Mutations in a minibinder against Lipocalin-5 1

The target was Lipocalin-5 1, from Ixodidae.

Target sequence: MFSKFPFAVAITDSDNDTIFECVTAKRAWFNMDTKRGEYIWLLRGHDGKPQKTIAFYVAEGKSPDTFLYMEGSEDAQPEIGTFYYTDYENCGVIDMPYHGGQCALWASEAGKDSLPQRCLEEFSKHCGVGTPKYSKDICSDEEIMYW

Starting binder: GVDVSMFKKMKYKGAELVDIEAVVTRDKTLFLFLLFKFDSGKYLNLDVIIKFKDEKDLERKLDEVAEAVKERVERR

Computed backbone of the complex, before any changes:
């Protein structure tokens, strides 16, 4: 999964709080041999809010549908996340116990504006009723430059 | 670590840089997150992802990026 998603935006999740509105995750690196990698989450600053970054290190879990993640350092105590669904192109439904539990639908750059219906169906199946975390009404514009 | 003060010192016609965040990763990638507020009141998150070989290469690339960012923001 991580090899297929250099970018993701959280579309909806099962959490009612607003701490994770407009969150994007950018893959810094992923090693195909070790199956380890790093994602930088950006909590967007807009309308006067400061930006905040969170580093997540990822590793292979014990089963194909699980992964380990470490916040801030590769030496941090790992937690277990679960992949409920992915089409390896547009979306993933991911459950992480981070901050009391986050069962979320994440979209790729290609999928964020045109999600396949199955992505929404799999989210509802595994996570229940969602709270929107991304839209053009909630989130300021984002552009990416590569150098 | 990384000096990104050049972005705070630049002037952007029609916009203001209101926040900046920088993260360097172990694979020699800088994530530079710039938040601009335009005179219209609208915001832009401009994310710049810079791969570099060493500190000198990064300094050179930051100079190039600073100019490219100014041009991109002012054309918007």

All structures and effects described here came from computation, not from experiment.

1. When D19->E + L34->R + K61->A was introduced into the binder, the predicted complex was far weaker. D19 had hydrogen-bonded to the backbone of target Q51, L34 had grazed that residue, and K61 had rested on target W147. The variant could not be placed reliably, so we had no new contacts to read, and the starting design remained the running best.

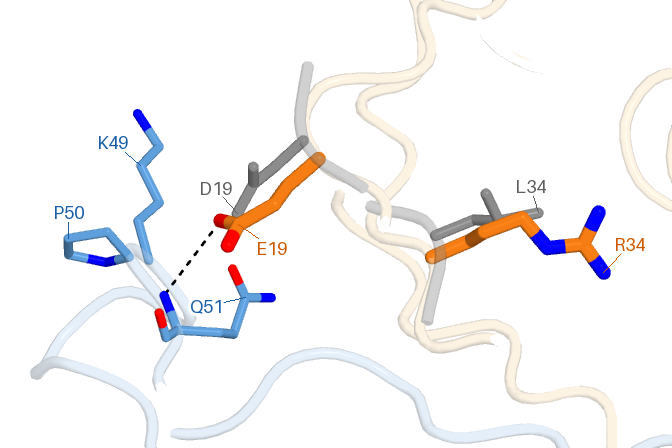
D19->E and L34->R near target K49, P50 and Q51, with old side chains in gray, new ones in orange and target residues in blue. Here and below, any dashes link polar atoms that lie close in one sampled model; the text follows the consensus of the predictions, so the two can differ.

2. With L44->F + I49->T + R76->Q, the binder was likely on par with the running best. F44 covered target D141 to E143 as leucine had. T49 kept its backbone pairing with target M145 and W147, and traded contact with target I144 for a hydrogen bond to target K26. Q76 gave up the salt bridges to target D141 and E143. Gains and losses may have cancelled, and nothing was kept.

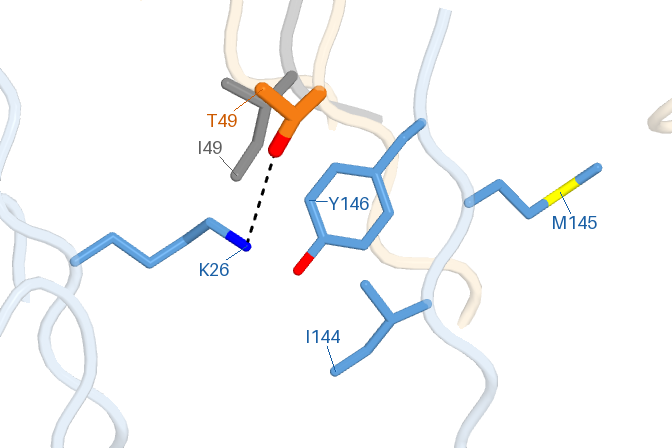
I49->T beside target K26, I144, M145 and Y146.

3. In summary, I20->Q + E21->K + F31->H was a large predicted setback. I20 had only brushed target Q51, E21 had lain against target T53, and F31 had covered target K26, A28 and I40. No dependable complex emerged. A smaller, more polar ring may have suited that greasy patch poorly, but the three mutations could not be separated.

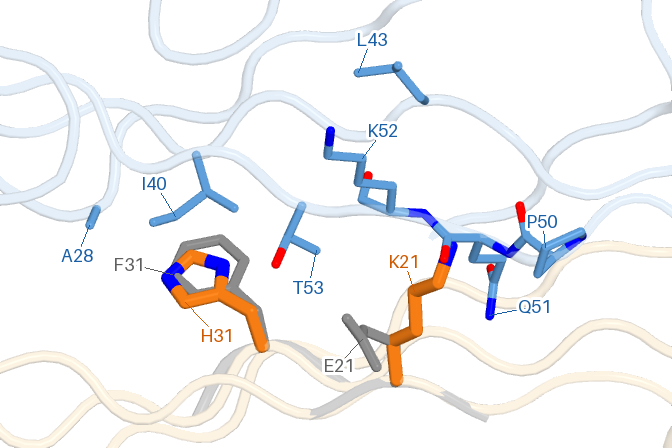
F31->H and E21->K, laid onto the earlier pose, near target A28, I40, Q51 and T53.

4. What D19->I did, basically, was reduce predicted binding. Aspartate had hydrogen-bonded to the backbone of target Q51, whereas isoleucine merely skimmed the target loop from G48 to Q51. The backbone hydrogen bond from binder F33 to target Q51 went too. I would infer that the aspartate helped hold this loop in place, so it stayed.

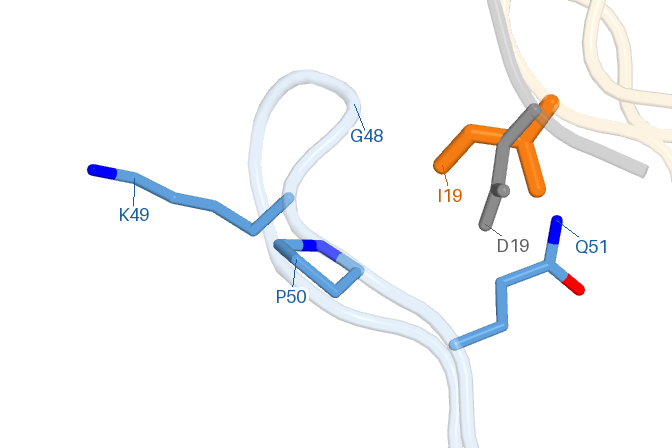
D19->I beside target G48, K49, P50 and Q51.

5. If you made D27->N + Y43->H + D47->E, predicted binding went up. N27 stayed against target W29 and added a hydrogen bond to the backbone of target A28. H43 touched target G48 as well as target D47. Binder E47 kept the salt bridge to target K26 and no longer pressed on target E142, although those like charges remained close. Any of these might have helped, and all three entered the running best.

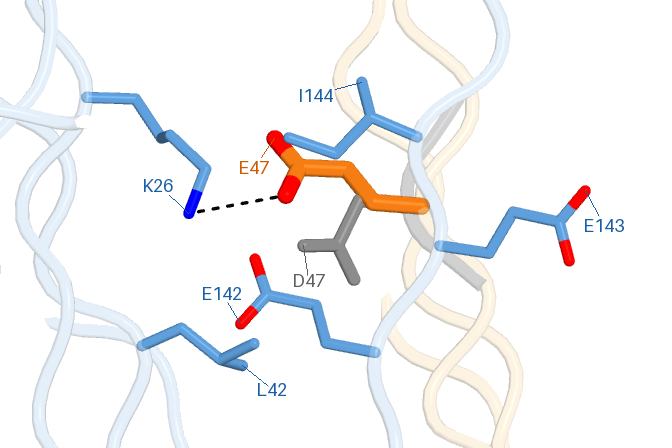
D47->E among target K26, L42, E142, E143 and I144.

6. When E47->R was introduced, the modelled complex was much weaker, with no trustworthy placement of the binder. The glutamate had formed a salt bridge with target K26, midway along the binder strand that paired with the target's last strand. Arginine might have suited nearby target E142, but losing the bridge and facing a lysine with another positive charge probably mattered more. We kept E47.

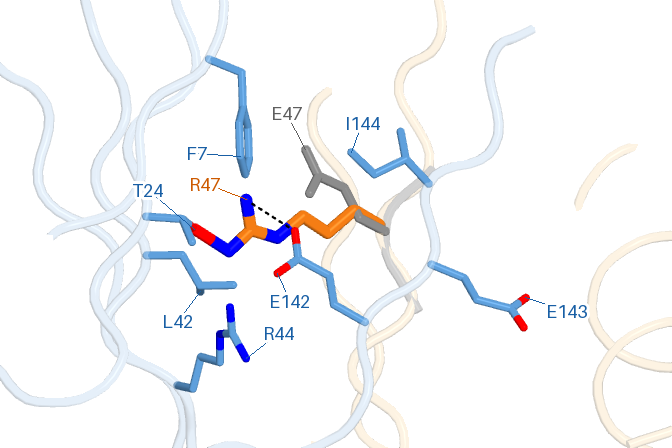
E47->R near target L42, R44, E142, E143 and I144.

7. R26->K + F31->W + L34->M left the binder likely level with the running best. Binder K26 preserved arginine's contact with target W29 and its salt bridge to target E74. W31 added target R27 and I40 to the K26 and A28 that phenylalanine had touched, while M34 hardly reached target Q51. Elsewhere, binder N45 lost a hydrogen bond to target S140, perhaps offsetting the extra packing. The variant was set aside.

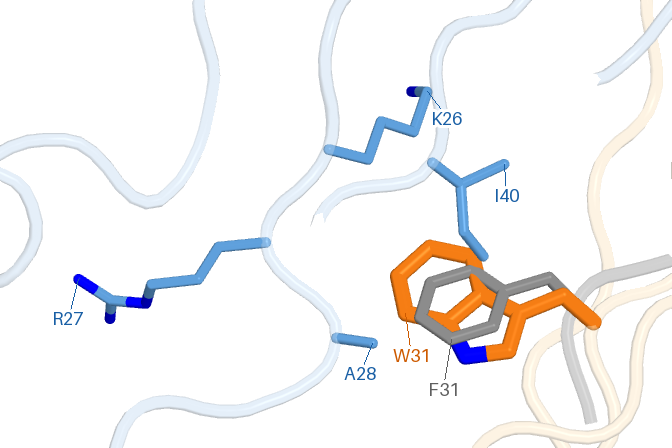
F31->W against target K26, R27, A28 and I40.

8. The prediction for E21->D + R26->L + I50->Y was a severe setback. D21 gained a hydrogen bond to target T53. L26 touched target W29, Y57 and E74 and bonded through its backbone to target E38, but could form no salt bridge. Y50 still met target W147, yet binder K51 and E64 lost their hydrogen bonds to that residue, and K61 lost contact with it. The bulky tyrosine may have disturbed the tryptophan's seat, though it was not tested alone.

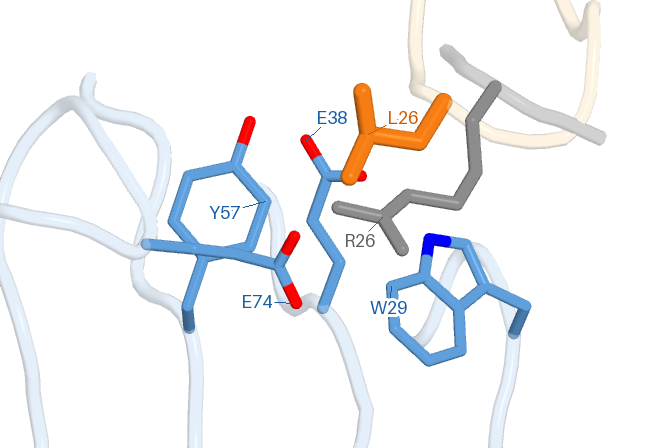
R26->L among target W29, E38, Y57 and E74.

9. Basically, F33->K + A68->L cut predicted binding sharply and left no credible complex. F33, on the binder's second strand, had covered target I40, L42 and T53, while A68, on its second helix, had sat against target W147. A charge on that hydrophobic patch could have been costly, as could crowding the tryptophan. Neither mutation was retained.

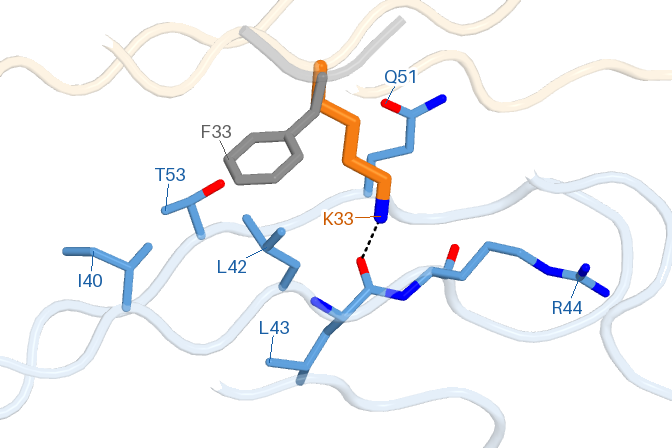
F33->K near target I40, L42, Q51 and T53.

10. If you made F33->Y + L46->R + E47->Q, expected binding fell steeply, again without a convincing pose. The mutations added a hydroxyl to the ring covering target I40 and L42, put a charge where leucine had met target E143 and M145, and removed the charge that paired with target K26. Each was a plausible cause, and the running best stood.

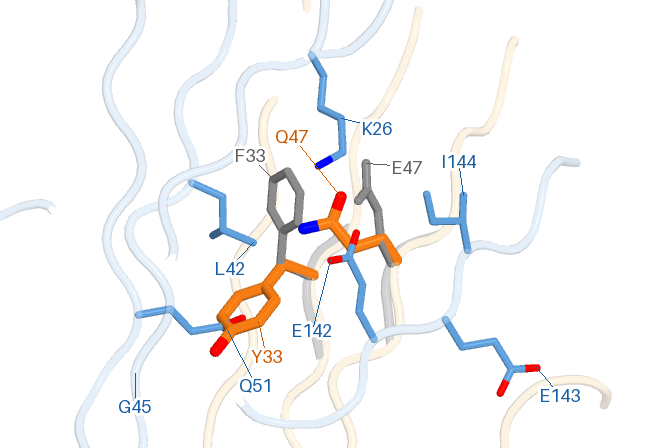
E47->Q and F33->Y, laid onto the earlier pose, near target K26, L42, Q51 and E142.

11. With K56->E introduced, the predicted complex was essentially no different. This position on the binder's second helix made no lasting contact with the target as either lysine or glutamate, which presumably explained why reversing its charge mattered so little. The lysine stayed.

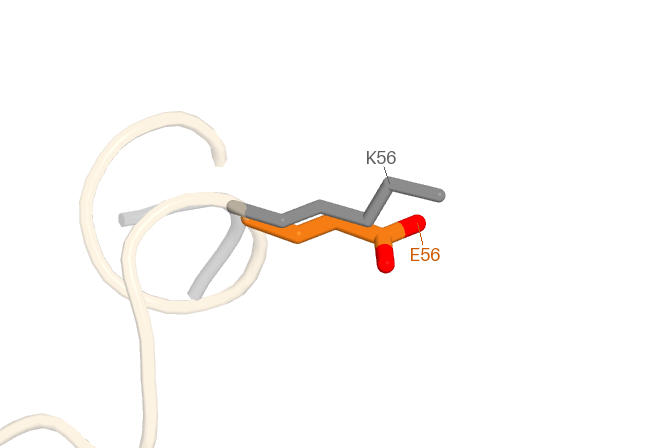
K56->E, with no target residue close enough to be drawn.

12. L46->Y made the binder likely far looser than the running best. Leucine, on the third strand, had nestled against target E143 and M145, and with tyrosine no reliable complex was found. Because this mutation came alone, it suggested that the site had little room for a large ring with a polar tip. We kept leucine.

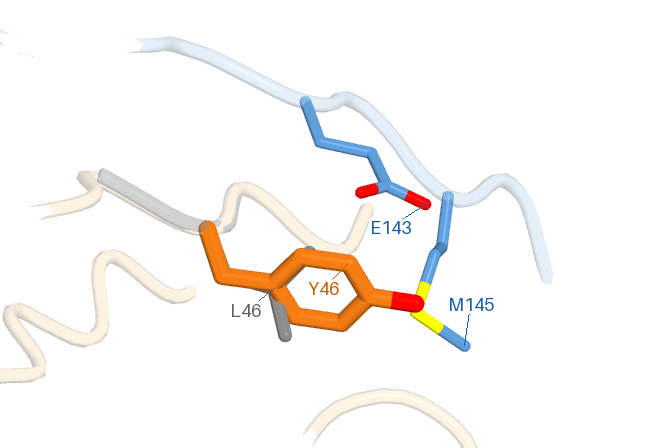
L46->Y, laid onto the earlier pose, beside target E143 and M145.

13. E64->Q came out as a neutral change in the prediction. Glutamine lay against target W147 and hydrogen-bonded to it, just as glutamate had. The hydrogen bond evidently did not require a negative charge, but with nothing gained, E64 remained.

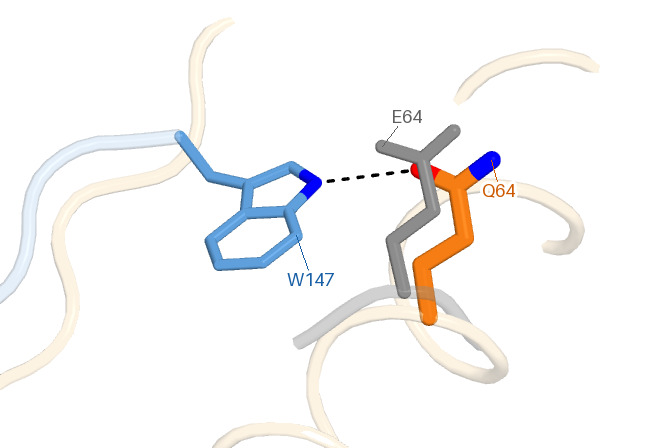
E64->Q beside target W147.

14. What I50->T + E64->I did was lower predicted binding. Both new residues touched target W147, and T50 added a hydrogen bond to its backbone. However, I64 could not make glutamate's hydrogen bond, binder K51 lost its backbone pairing with the tryptophan, and binder K61 lost contact with it. One new bond apparently failed to repay those losses, and the pair was dropped.

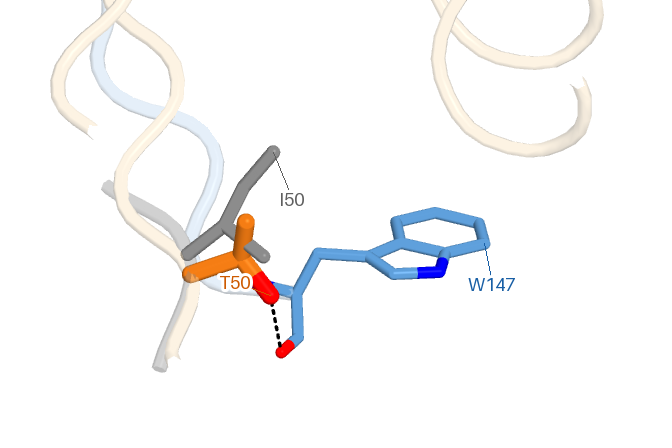
I50->T beside target W147.

15. If you made R26->W, computed binding went down. Tryptophan still rested on target W29, but the salt bridge to target E74 was gone. This single mutation suggested that a positive charge served this binder loop better than a large aromatic surface, so it was not adopted.

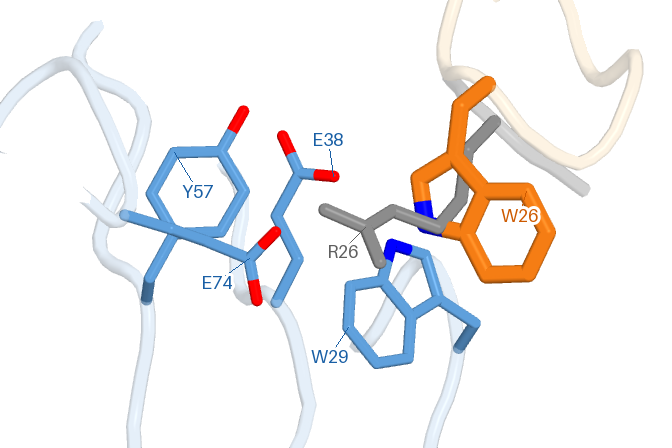
R26->W near target W29, E38, Y57 and E74.

16. When F31->W was introduced alone, the predicted complex was tighter. Phenylalanine had touched target K26 and A28 in the running best, and the larger ring also reached target I40, probably covering that hydrophobic patch more fully. The same mutation had brought no net gain in variant 7, where its companions may have masked it. W31 joined the running best.

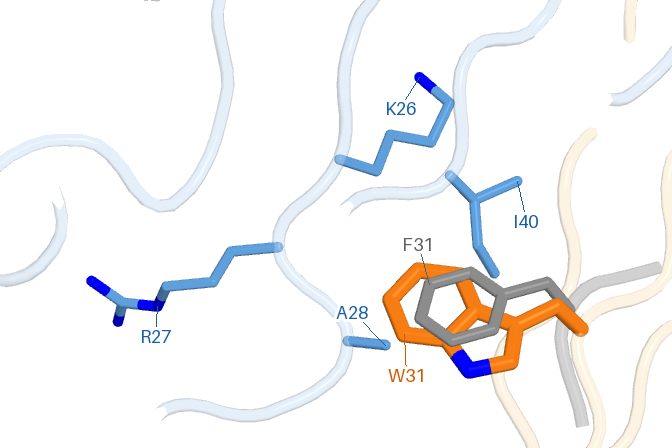
F31->W against target K26, R27, A28 and I40.

17. With E64->K + V65->T + R76->K, the binder was likely much looser than the running best. K64 and T65 still touched target W147, but the hydrogen bond from position 64 was lost, as was the contact from binder K61. K76 kept a salt bridge to target E143 but none to D141. Since variant 2 had tolerated losing both bridges, I would suspect the changes around the tryptophan, although none was isolated. All three were discarded.

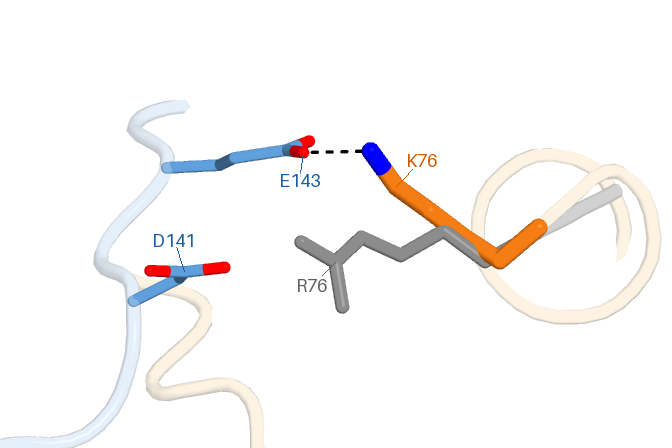
R76->K near target D141 and E143.

18. Overall, L44->R + I50->L was a predicted setback. Leucine 44 had lain along target D141, E142 and E143, but arginine only grazed D141 and formed no salt bridge, despite the acidic surroundings. Binder R76 also lost its bridge to target D141, while L50 still touched target W147. The arginine may have been poorly placed, but the leucine could have contributed, and neither was kept.

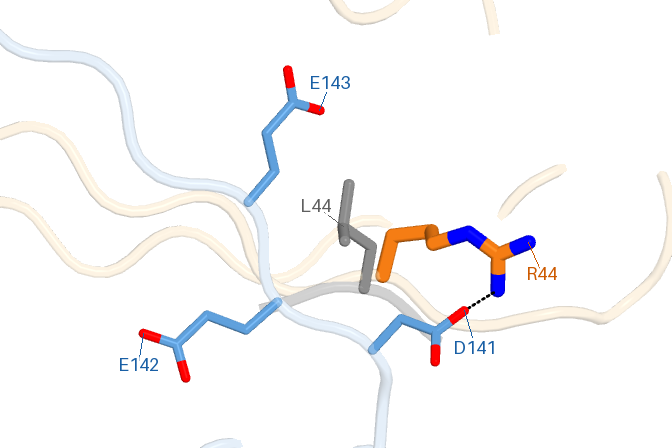
L44->R near target D141, E142 and E143.

19. What R26->K + S40->D did, basically, was boost predicted binding. Binder K26 retained the contact with target W29 and the salt bridge to target E74, and added contact with target Y57 and a backbone hydrogen bond to target E38. Binder T25 settled against target E38 and I40, though binder L44 lost its contacts. Binder position 40 had no steady target contact before or after. The lysine looked the likelier cause, but it had not made these extra contacts in variant 7 and was never tested alone. Both mutations were carried forward.

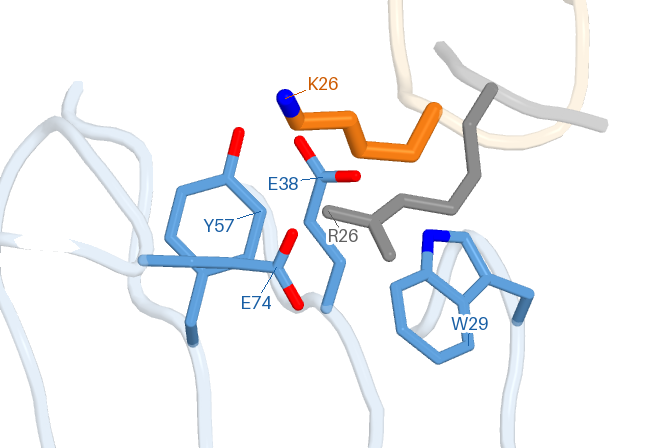
R26->K among target W29, E38, Y57 and E74.

The best design overall therefore carried R26->K + D27->N + F31->W + S40->D + Y43->H + D47->E. It had a confidently modelled interface and was predicted to bind far better than the starting design.

Final binder: GVDVSMFKKMKYKGAELVDIEAVVTKNKTLWLFLLFKFDDGKHLNLEVIIKFKDEKDLERKLDEVAEAVKERVERR

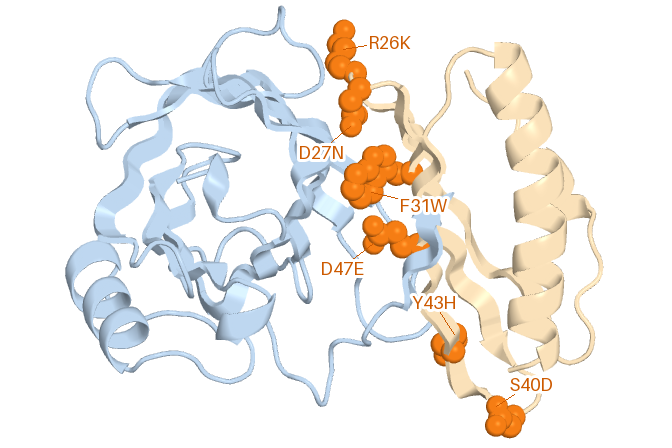
The whole final complex, with the target in pale blue, the binder in pale orange and side chains that differ from the start as orange spheres.

So what did this target want? The predictions favored a binder strand, from N45 to K51, paired backbone to backbone with target E143, M145 and W147. Along it, they favored leucine at 46 and an acidic residue at 47 facing target K26. Target W147 sat among binder I50, K61, E64, V65 and A68, with either glutamate or glutamine at 64 supplying a hydrogen bond.

On the target's hydrophobic patch around A28, I40 and L42, the predictions favored aromatic binder residues, tryptophan at 31 and phenylalanine at 33, although 33 was only changed alongside other positions. At the edges, they favored a positive side chain at binder position 26 for target E74, and aspartate at 19 for the backbone of target Q51.

The clearest things to avoid, each predicted to hurt on its own, were arginine at binder position 47, tyrosine at 46, isoleucine at 19 and tryptophan at 26. Variants that loosened the hydrogen bonds around target W147 also fared poorly, even when they added contacts elsewhere.